Editing a nanobody against a Bradyrhizobium tetratricopeptide repeat protein

The target was a tetratricopeptide repeat protein from Bradyrhizobium.

Target sequence: MAGGEYGYCLAIALKALERFDESVPLLLEQAQIVQPDAMSWFQLATAYASVGWWREAIDAYERALALDPDYAVAMFDLGGAHWNSGDAATAAEVWAAALERFPDHELSGKLRCNFSFLFSDPAAGQPGDGAR

Starting nanobody, numbered sequentially: QVQLVESGGGSAQPGGSLRLSCAVSGSLFILLSMGWFRQAPGKQRELVARINFPGGSTNYADSVKGRFTISRDNGWNTVYLQSNSLKPEDSAVYYCNVHTIDTWDYERHDYWGQGTQVTVSS

This is the structural model for those sequences.
Amino acid sequence: MAGGEYGYCLAIALKALERFDESVPLLLEQAQIVQPDAMSWFQLATAYASVGWWREAIDAYERALALDPDYAVAMFDLGGAHWNSGDAATAAEVWAAALERFPDHELSGKLRCNFSFLFSDPAAGQPGDGAR
Amino acid sequence: QVQLVESGGGSAQPGGSLRLSCAVSGSLFILLSMGWFRQAPGKQRELVARINFPGGSTNYADSVKGRFTISRDNGWNTVYLQSNSLKPEDSAVYYCNVHTIDTWDYERHDYWGQGTQVTVSS
């Protein structure tokens, strides 16, 4: 039942249903063996991130970027995984690099607005706090 | 999606103590802060205490400084409010809050618990 095109579609559906016990093994097989491409590693990384397995998520995002260095979403999400793992310094470095590499990407605009406190000292505590 | 479950509310005498807890679960978010707000009848919801991720810096309303302490567990899965030297003016519904940037839209979101009542008799 696992493997091939059918196995990938099943794994994506299980991930969307948050059935990670079932989706992670299928996504891992897909990324390592069946179709080892950037998309497969990205999908595995997001599954790991969804269960809070930050080390595994980081490794999978890095693998996706090694196969496709222009995978912008993977780079932004790599920063997020470092942040949630408690490594704010690495997260800031990754996001700064993403902003330089993808200056016109929609996510770069959002990152600048929502994480400005990482790249400059905001004059007031209002912009990113409880302001909404 | 982030889910919040508060506990620890109830009744106390003036000068007493209560410990509020909030269990946080969910996925696909970047954590910015956890905190407690309160709302008394006829009043606006107000910040009581906040703790910022990841360094753990805190903010307190002036009305609770020195009496309330916000804390969290090592995994940032539970936030606590130790409420000492309680006064009748502290009576309110207390709401747990988590402030995030969600990775599915990269926008700021606030998540709220259902609230827990704190009543300090007079």

All structures and binding outcomes here were computed, and none came from an assay.

Step 1. The edits were p.Ile30Thr/p.Tyr106Asn. In CDR1, Ile30 packed on the target's Gly80, Trp83, Trp95 and Phe115. In CDR3, Tyr106 lay against the target's Phe76, Leu107 and Lys110 and hydrogen-bonded to Phe76, Asp77 and Asn114. One would expect this variant to bind far more weakly than the parent, the best design so far. It had no reliable pose, probably because small polar side chains could not cover these largely hydrophobic patches.

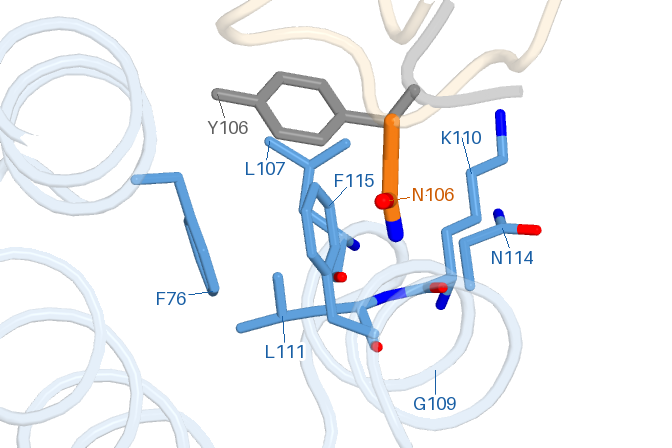
p.Tyr106Asn overlaid on the parent's pose near target Phe76, Leu107 and Lys110, with the old side chain gray, the new one orange and target residues blue. Each close-up shows one of several predicted models, with close polar atoms joined by dashes; the text counts only contacts that most of the models share.

Step 2. In p.Ser27Leu/p.Arg50Leu, the binder's Ser27 had rested on the target's Ser50, while its CDR2 Arg50 only grazed the target's Gly130. Predicted affinity was lower than the parent's. No dependable pose emerged, and such light original contacts did not explain the loss.

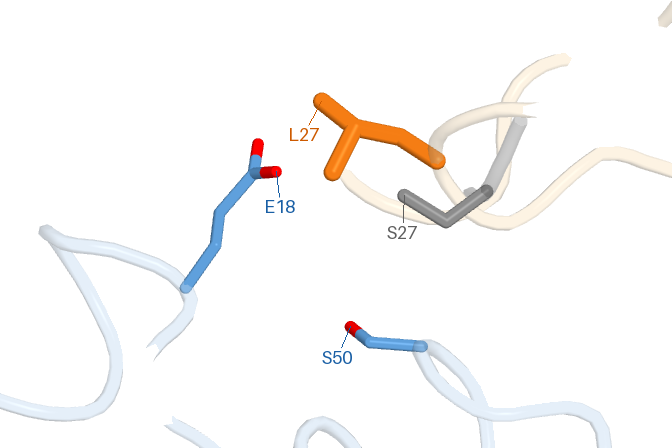
p.Ser27Leu overlaid on the parent's pose, with target Glu18 and Ser50.

Step 3. Next came p.Pro54Gly/p.Tyr106Trp/p.Arg108Glu. Pro54 in CDR2 packed on the target's Trp83, Tyr106 sat by the target's Phe76 and Leu107, and Arg108 lay on the target's Asn114, hydrogen-bonding to its backbone. In summary, this was a predicted setback. Its placement was uncertain. Glycine may have loosened CDR2, and glutamate could not donate arginine's hydrogen bond, but no edit was isolated.

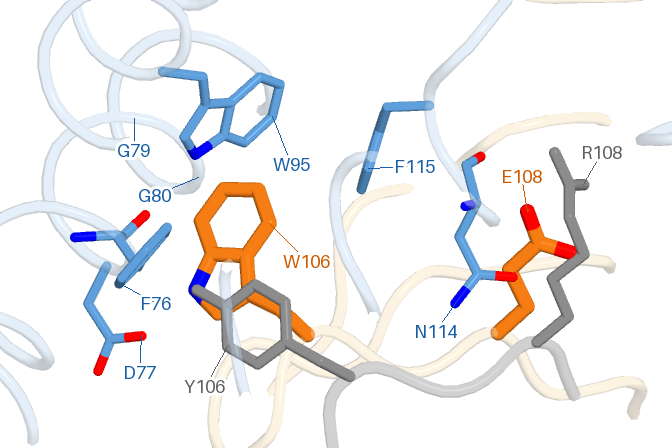
p.Tyr106Trp and p.Arg108Glu overlaid on the parent's pose, with target Phe76, Trp95 and Asn114.

Step 4. With p.Ser27Asn/p.Ile30Ser/p.Asp105Leu, the edits reached Ser27 beside the target's Ser50, Ile30 on the target's aromatic patch, and Asp105, whose backbone bonded to the target's Lys110. The model registered a large regression from the parent. The variant found no convincing pose. As in step 1, a small polar residue at 30 was a plausible cause.

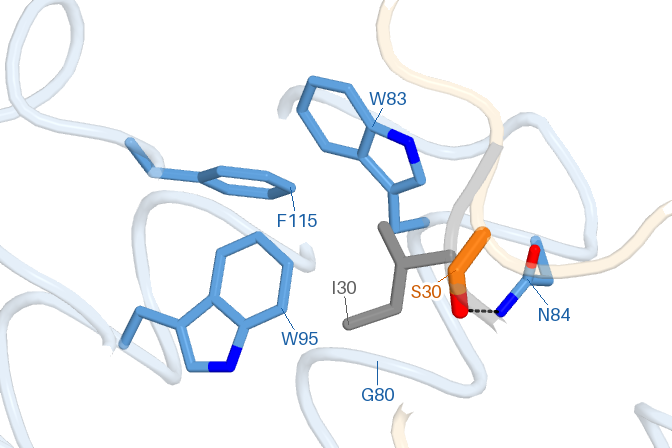
p.Ile30Ser with target Gly80, Trp83, Trp95 and Phe115.

Step 5. Both edits in p.Ile101Trp/p.Tyr106Arg fell in CDR3, where Ile101 packed on the target's Asn114 and Phe115, and Tyr106 on its Phe76, Leu107 and Lys110. Weaker binding than the parent's was expected. No pose could be trusted. Tryptophan may have crowded position 101, while arginine would have brought positive charge close to the target's Lys110.

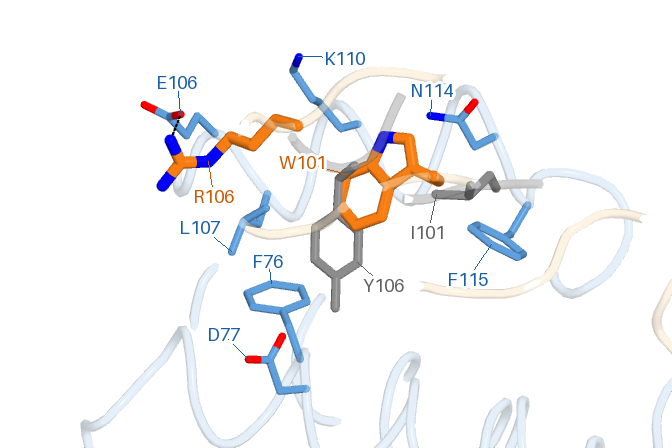
p.Ile101Trp and p.Tyr106Arg with target Phe76, Lys110, Asn114 and Phe115.

Step 6. The CDR1 pair p.Phe29Asn/p.Leu31Met replaced residues that hydrogen-bonded through their backbones, Phe29 to the target's Asn84 and Leu31 to its Trp83 and Asn84. Predicted affinity was similar, and the parent stayed. Those bonds survived, probably because they needed no particular side chain, and Met31 added packing on Asn84. The pose shifted, bringing the binder's Pro54 onto the target's Gly86 and Ala88 but drawing its Tyr106 off the target's Phe76.

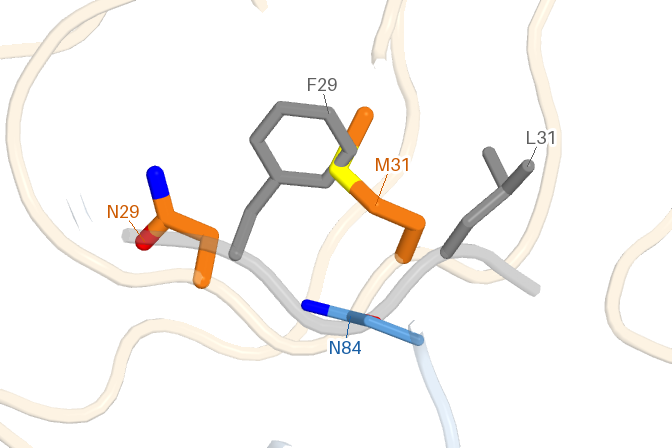
p.Phe29Asn and p.Leu31Met with target Asn84.

Step 7. In CDR2, p.Phe53Trp/p.Pro54Asn changed neighbours that both packed on the target's Trp83, with Phe53 also touching its Asn84. This amounted to a predicted setback. The complex was not modelled with confidence. A larger ring and the loss of proline's rigidity may have spoiled the loop's fit.

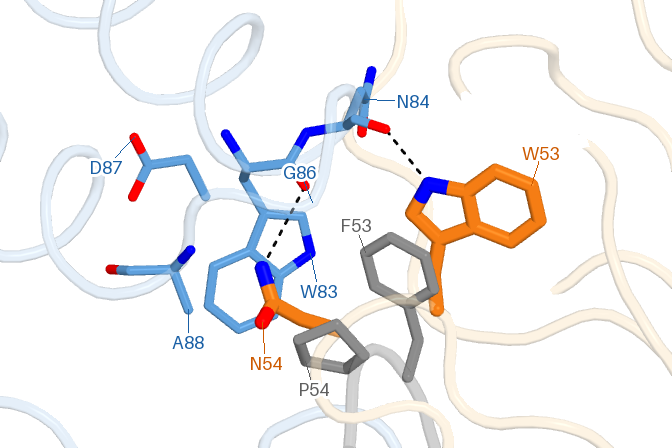
p.Phe53Trp and p.Pro54Asn with target Trp83, Asn84 and Ala88.

Step 8. The edits were p.Ile30Tyr/p.Asn52Arg/p.Ile101Val. Ile30 sat among the target's Gly80, Trp83, Trp95 and Phe115, Asn52 had no steady contact, and Ile101 touched the target's Asn114 and Phe115. The model registered an improvement, and this became the parent. Tyr30 still packed on Gly80, Trp83 and Phe115 and added a hydrogen bond to the target's Asp77. Val101 kept only Phe115, and Arg52 merely brushed the target's Ala131. The binder's Leu32 gained the target's Phe117 and Pro54 its Ala88, while Tyr106 lost its Phe76 and Leu31 the bond to Asn84. Tyrosine plausibly suited an aromatic patch with a polar edge, though the edits shared the credit.

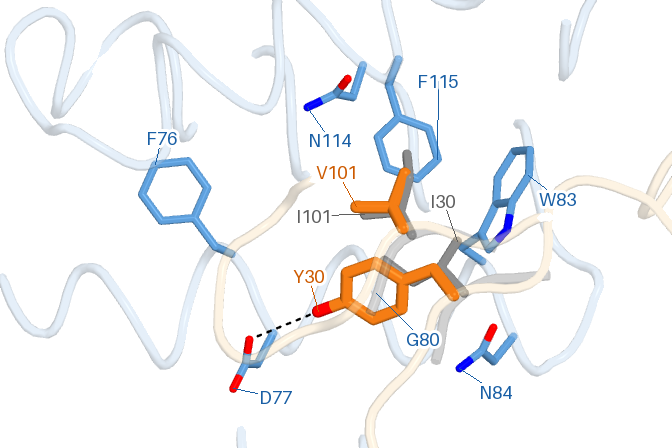
p.Ile30Tyr and p.Ile101Val with target Asp77, Gly80, Trp83 and Phe115.

Step 9. In p.Phe29Tyr/p.Asp105Trp, both old residues had bonded through their backbones, Phe29 to the target's Asn84 and Asp105 to its Lys110. One would expect much weaker binding than the parent's. No credible pose remained, which backbone contacts alone did not explain. Aspartate may have helped shape CDR3 or complemented the lysine's charge.

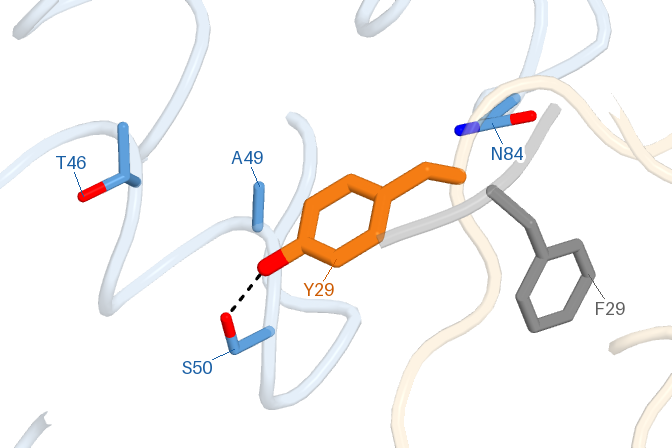
p.Phe29Tyr with target Ala49, Ser50 and Asn84.

Step 10. Before p.Leu28Ile/p.Phe53Trp/p.Pro54Ile, Leu28 skimmed the target's Ser50, Phe53 packed on its Trp83 and Asn84, and Pro54 on its Trp83, Gly86 and Ala88. Predicted affinity was far lower. Yet Ile28 packed on the target's Ala49 and Ser50, Trp53 added a hydrogen bond to the Trp83 backbone, and Ile54 lost only Gly86. The contacts did not explain the drop, although every variant lacking Pro54 had fared worse, hinting at a role in loop shape.

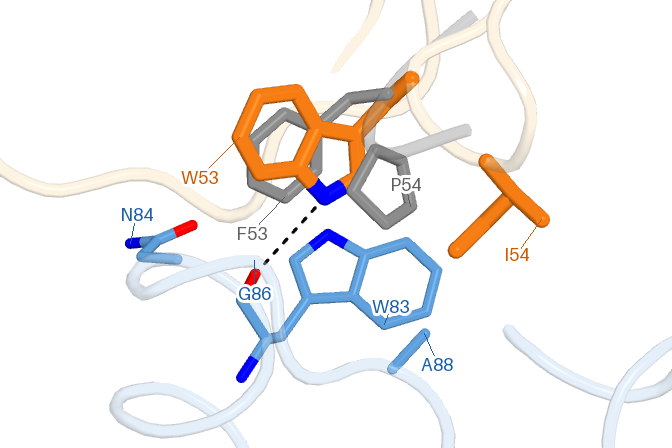
p.Phe53Trp and p.Pro54Ile with target Trp83, Asn84, Gly86 and Ala88.

Step 11. With p.Tyr30Asn/p.Leu31Ser, the edits replaced Tyr30, which spanned the target's Asp77, Gly80, Trp83 and Phe115, and Leu31, whose backbone bonded to Trp83. The prediction was a major setback. The pose was unresolved. Asparagine could hydrogen-bond, but probably lacked the ring's reach and surface.

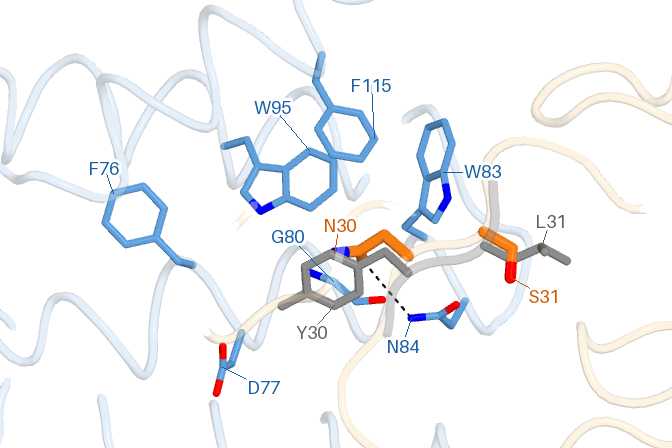
p.Tyr30Asn and p.Leu31Ser with target Asp77, Trp83 and Phe115.

Step 12. The pair p.Tyr30Thr/p.Asp105Ser removed the same ring, along with the aspartate whose backbone held the target's Lys110. A steep regression from the parent was computed. Again no reliable pose appeared. Threonine kept a hydroxyl but little bulk, suggesting that position 30 needed size, though the edit at 105 could have contributed.

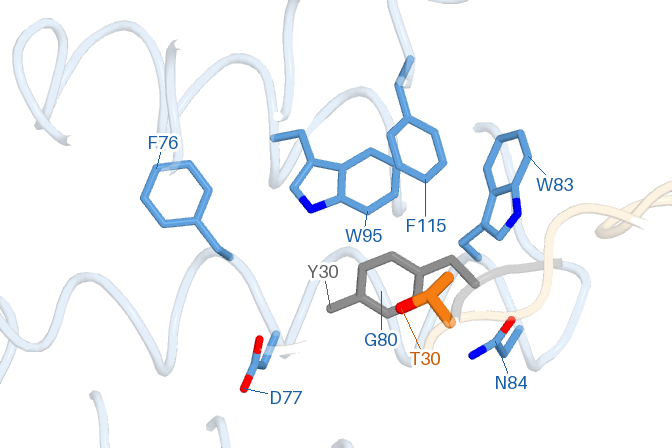
p.Tyr30Thr with target Asp77, Gly80, Trp83 and Phe115.

Step 13. All of p.Ser27His/p.Leu32Phe/p.Ser33Gly lay in CDR1. Ser27 touched the target's Ser50, Leu32 packed on its Phe115 and Phe117, and Ser33 made no lasting contact. The variant was expected to bind far more weakly. It could not be placed confidently. Phenylalanine may have been too bulky beside the target's rings, and glycine may have slackened the loop.

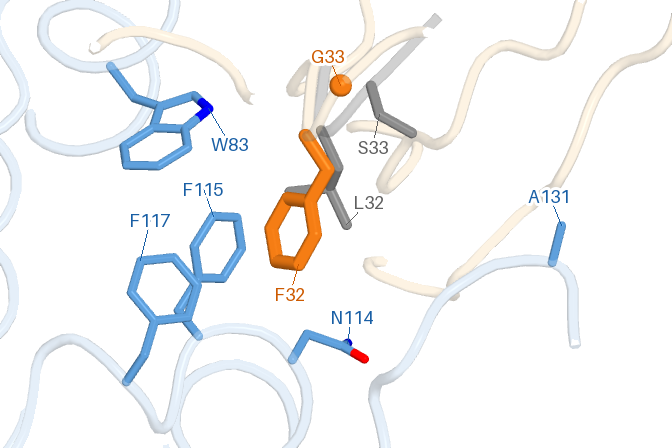
p.Leu32Phe and p.Ser33Gly with target Trp83, Phe115 and Phe117.

Step 14. In p.Leu32Tyr/p.Arg52Lys, Leu32 had packed on the target's Phe115 and Phe117, while Arg52 just reached its Ala131. Predicted affinity fell sharply. There was no dependable pose. Since lysine preserved the charge at a marginal contact, the ring at 32 was the likelier problem, echoing step 13.

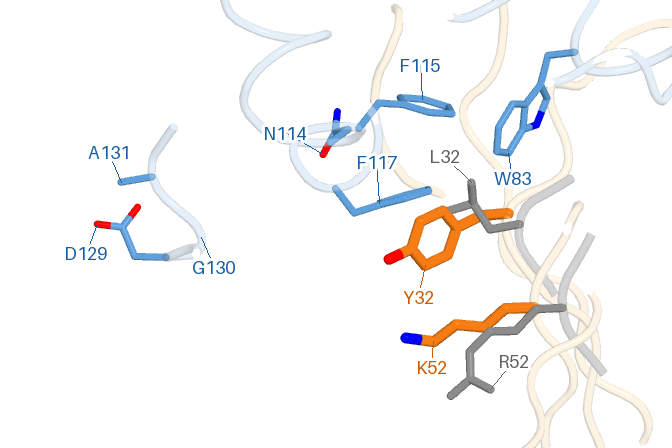
p.Leu32Tyr and p.Arg52Lys with target Phe115, Phe117 and Ala131.

Step 15. The edits were p.Leu32Ile/p.Tyr106Trp. Leu32 lay on the target's Phe115 and Phe117. Tyr106 packed on the target's Leu107 and Lys110 and hydrogen-bonded to its Asp77 and Asn114. The prediction was a large improvement, and this became the parent. Ile32 kept the same partners. Trp106 gave up the Asp77 bond but added packing on the target's Phe76, Trp95 and Leu111, suggesting that the larger ring filled a hydrophobic pocket better. Neither edit was isolated, however. Tryptophan had also appeared in the step 3 setback, so its value probably depended on the accompanying residues.

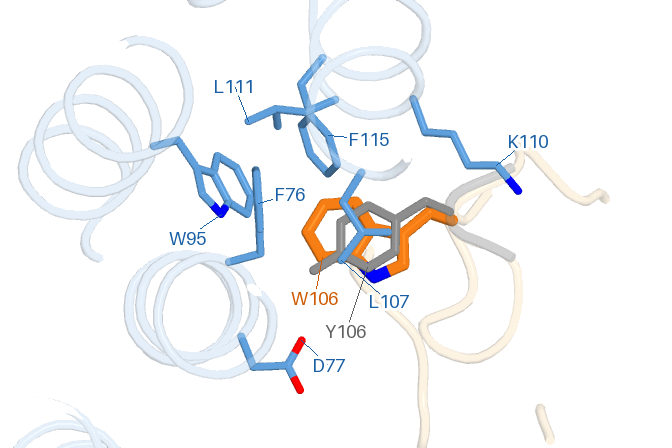
p.Tyr106Trp with target Phe76, Trp95, Leu107, Lys110 and Leu111.

Step 16. Before p.Leu31Ile/p.Gly55Asp/p.His99Gly, Leu31 bonded through its backbone to the target's Trp83, and neither Gly55 nor His99 made steady contact. The model registered a large regression from the parent. The pose shifted, Ile31 lost that bond, and the binder's Phe53 left the target's Asn84, although Pro54 gained its Phe117. Asp55 and Gly99 stayed clear of the target, so any harm from them probably came through loop shape.

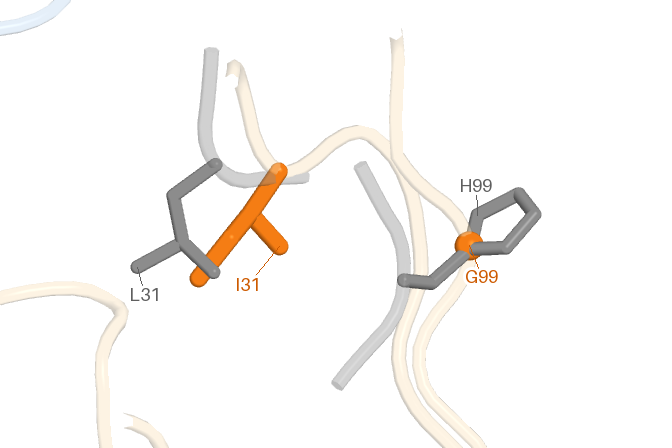
p.Leu31Ile and p.His99Gly, with no target residue near enough to draw.

Step 17. In p.Tyr30Pro/p.Asp105Glu/p.Arg108Leu, Tyr30 had packed on the target's Gly80, Trp83, Asn84 and Phe115, Asp105's backbone had bonded to its Lys110, and Arg108 to its Asn114 backbone. One would expect much weaker binding than the parent's. No trustworthy pose was found. Proline would have removed the aromatic ring and constrained CDR1, while leucine could not supply arginine's hydrogen bond.

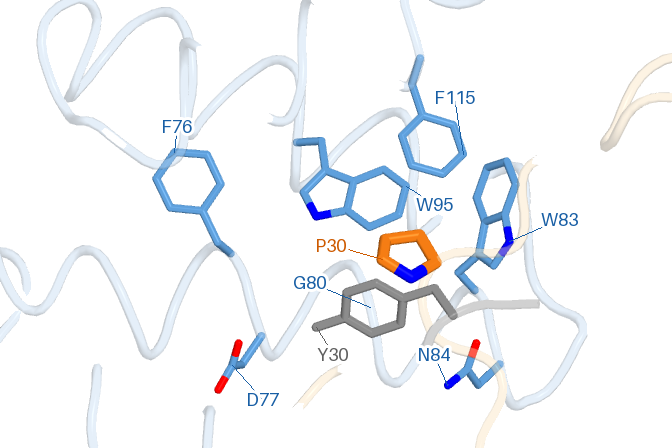
p.Tyr30Pro with target Gly80, Trp83, Asn84 and Phe115.

The best design came from step 15 and carried p.Ile30Tyr/p.Leu32Ile/p.Asn52Arg/p.Ile101Val/p.Tyr106Trp. It was predicted to bind far better than the starting nanobody, with moderate confidence in the modelled interface.

Final sequence: QVQLVESGGGSAQPGGSLRLSCAVSGSLFYLISMGWFRQAPGKQRELVARIRFPGGSTNYADSVKGRFTISRDNGWNTVYLQSNSLKPEDSAVYYCNVHTVDTWDWERHDYWGQGTQVTVSS

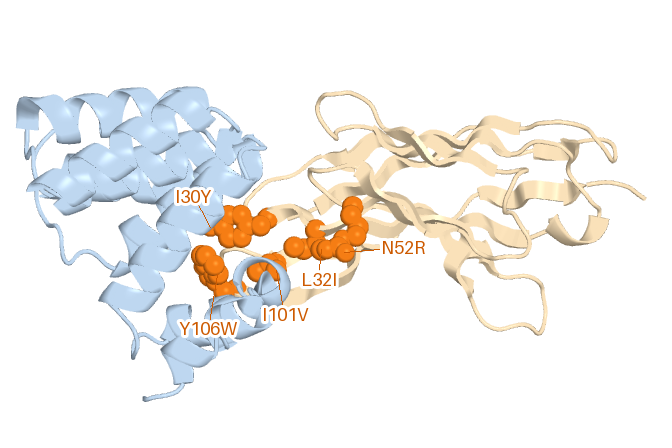
The final complex, with the target pale blue, the binder pale orange and side chains that differ from the start as orange spheres.

The predictions favored large hydrophobic side chains against this target's helices. At binder position 30, that meant tyrosine over the target's Gly80, Trp83 and Phe115. Its Asp77 hydrogen bond was absent from the final model, so packing probably mattered more. At 106, it meant tryptophan among the target's Phe76, Trp95, Leu107 and Leu111. Compact aliphatic residues suited 32 and 101, beside the target's Phe115.

Around these, the favored design kept Phe53 and Pro54 on the target's Trp83, backbone bonds from 29 and 31 to its Asn84 and Trp83, Asp105 and the salt-bridging Glu107 at its Lys110, and Arg108 at its Asn114. The predictions argued against small residues at 30, rings at 32, asparagine or arginine at 106, and replacing Pro54, Asp105 or Arg108, though every one of those changes was tested alongside others.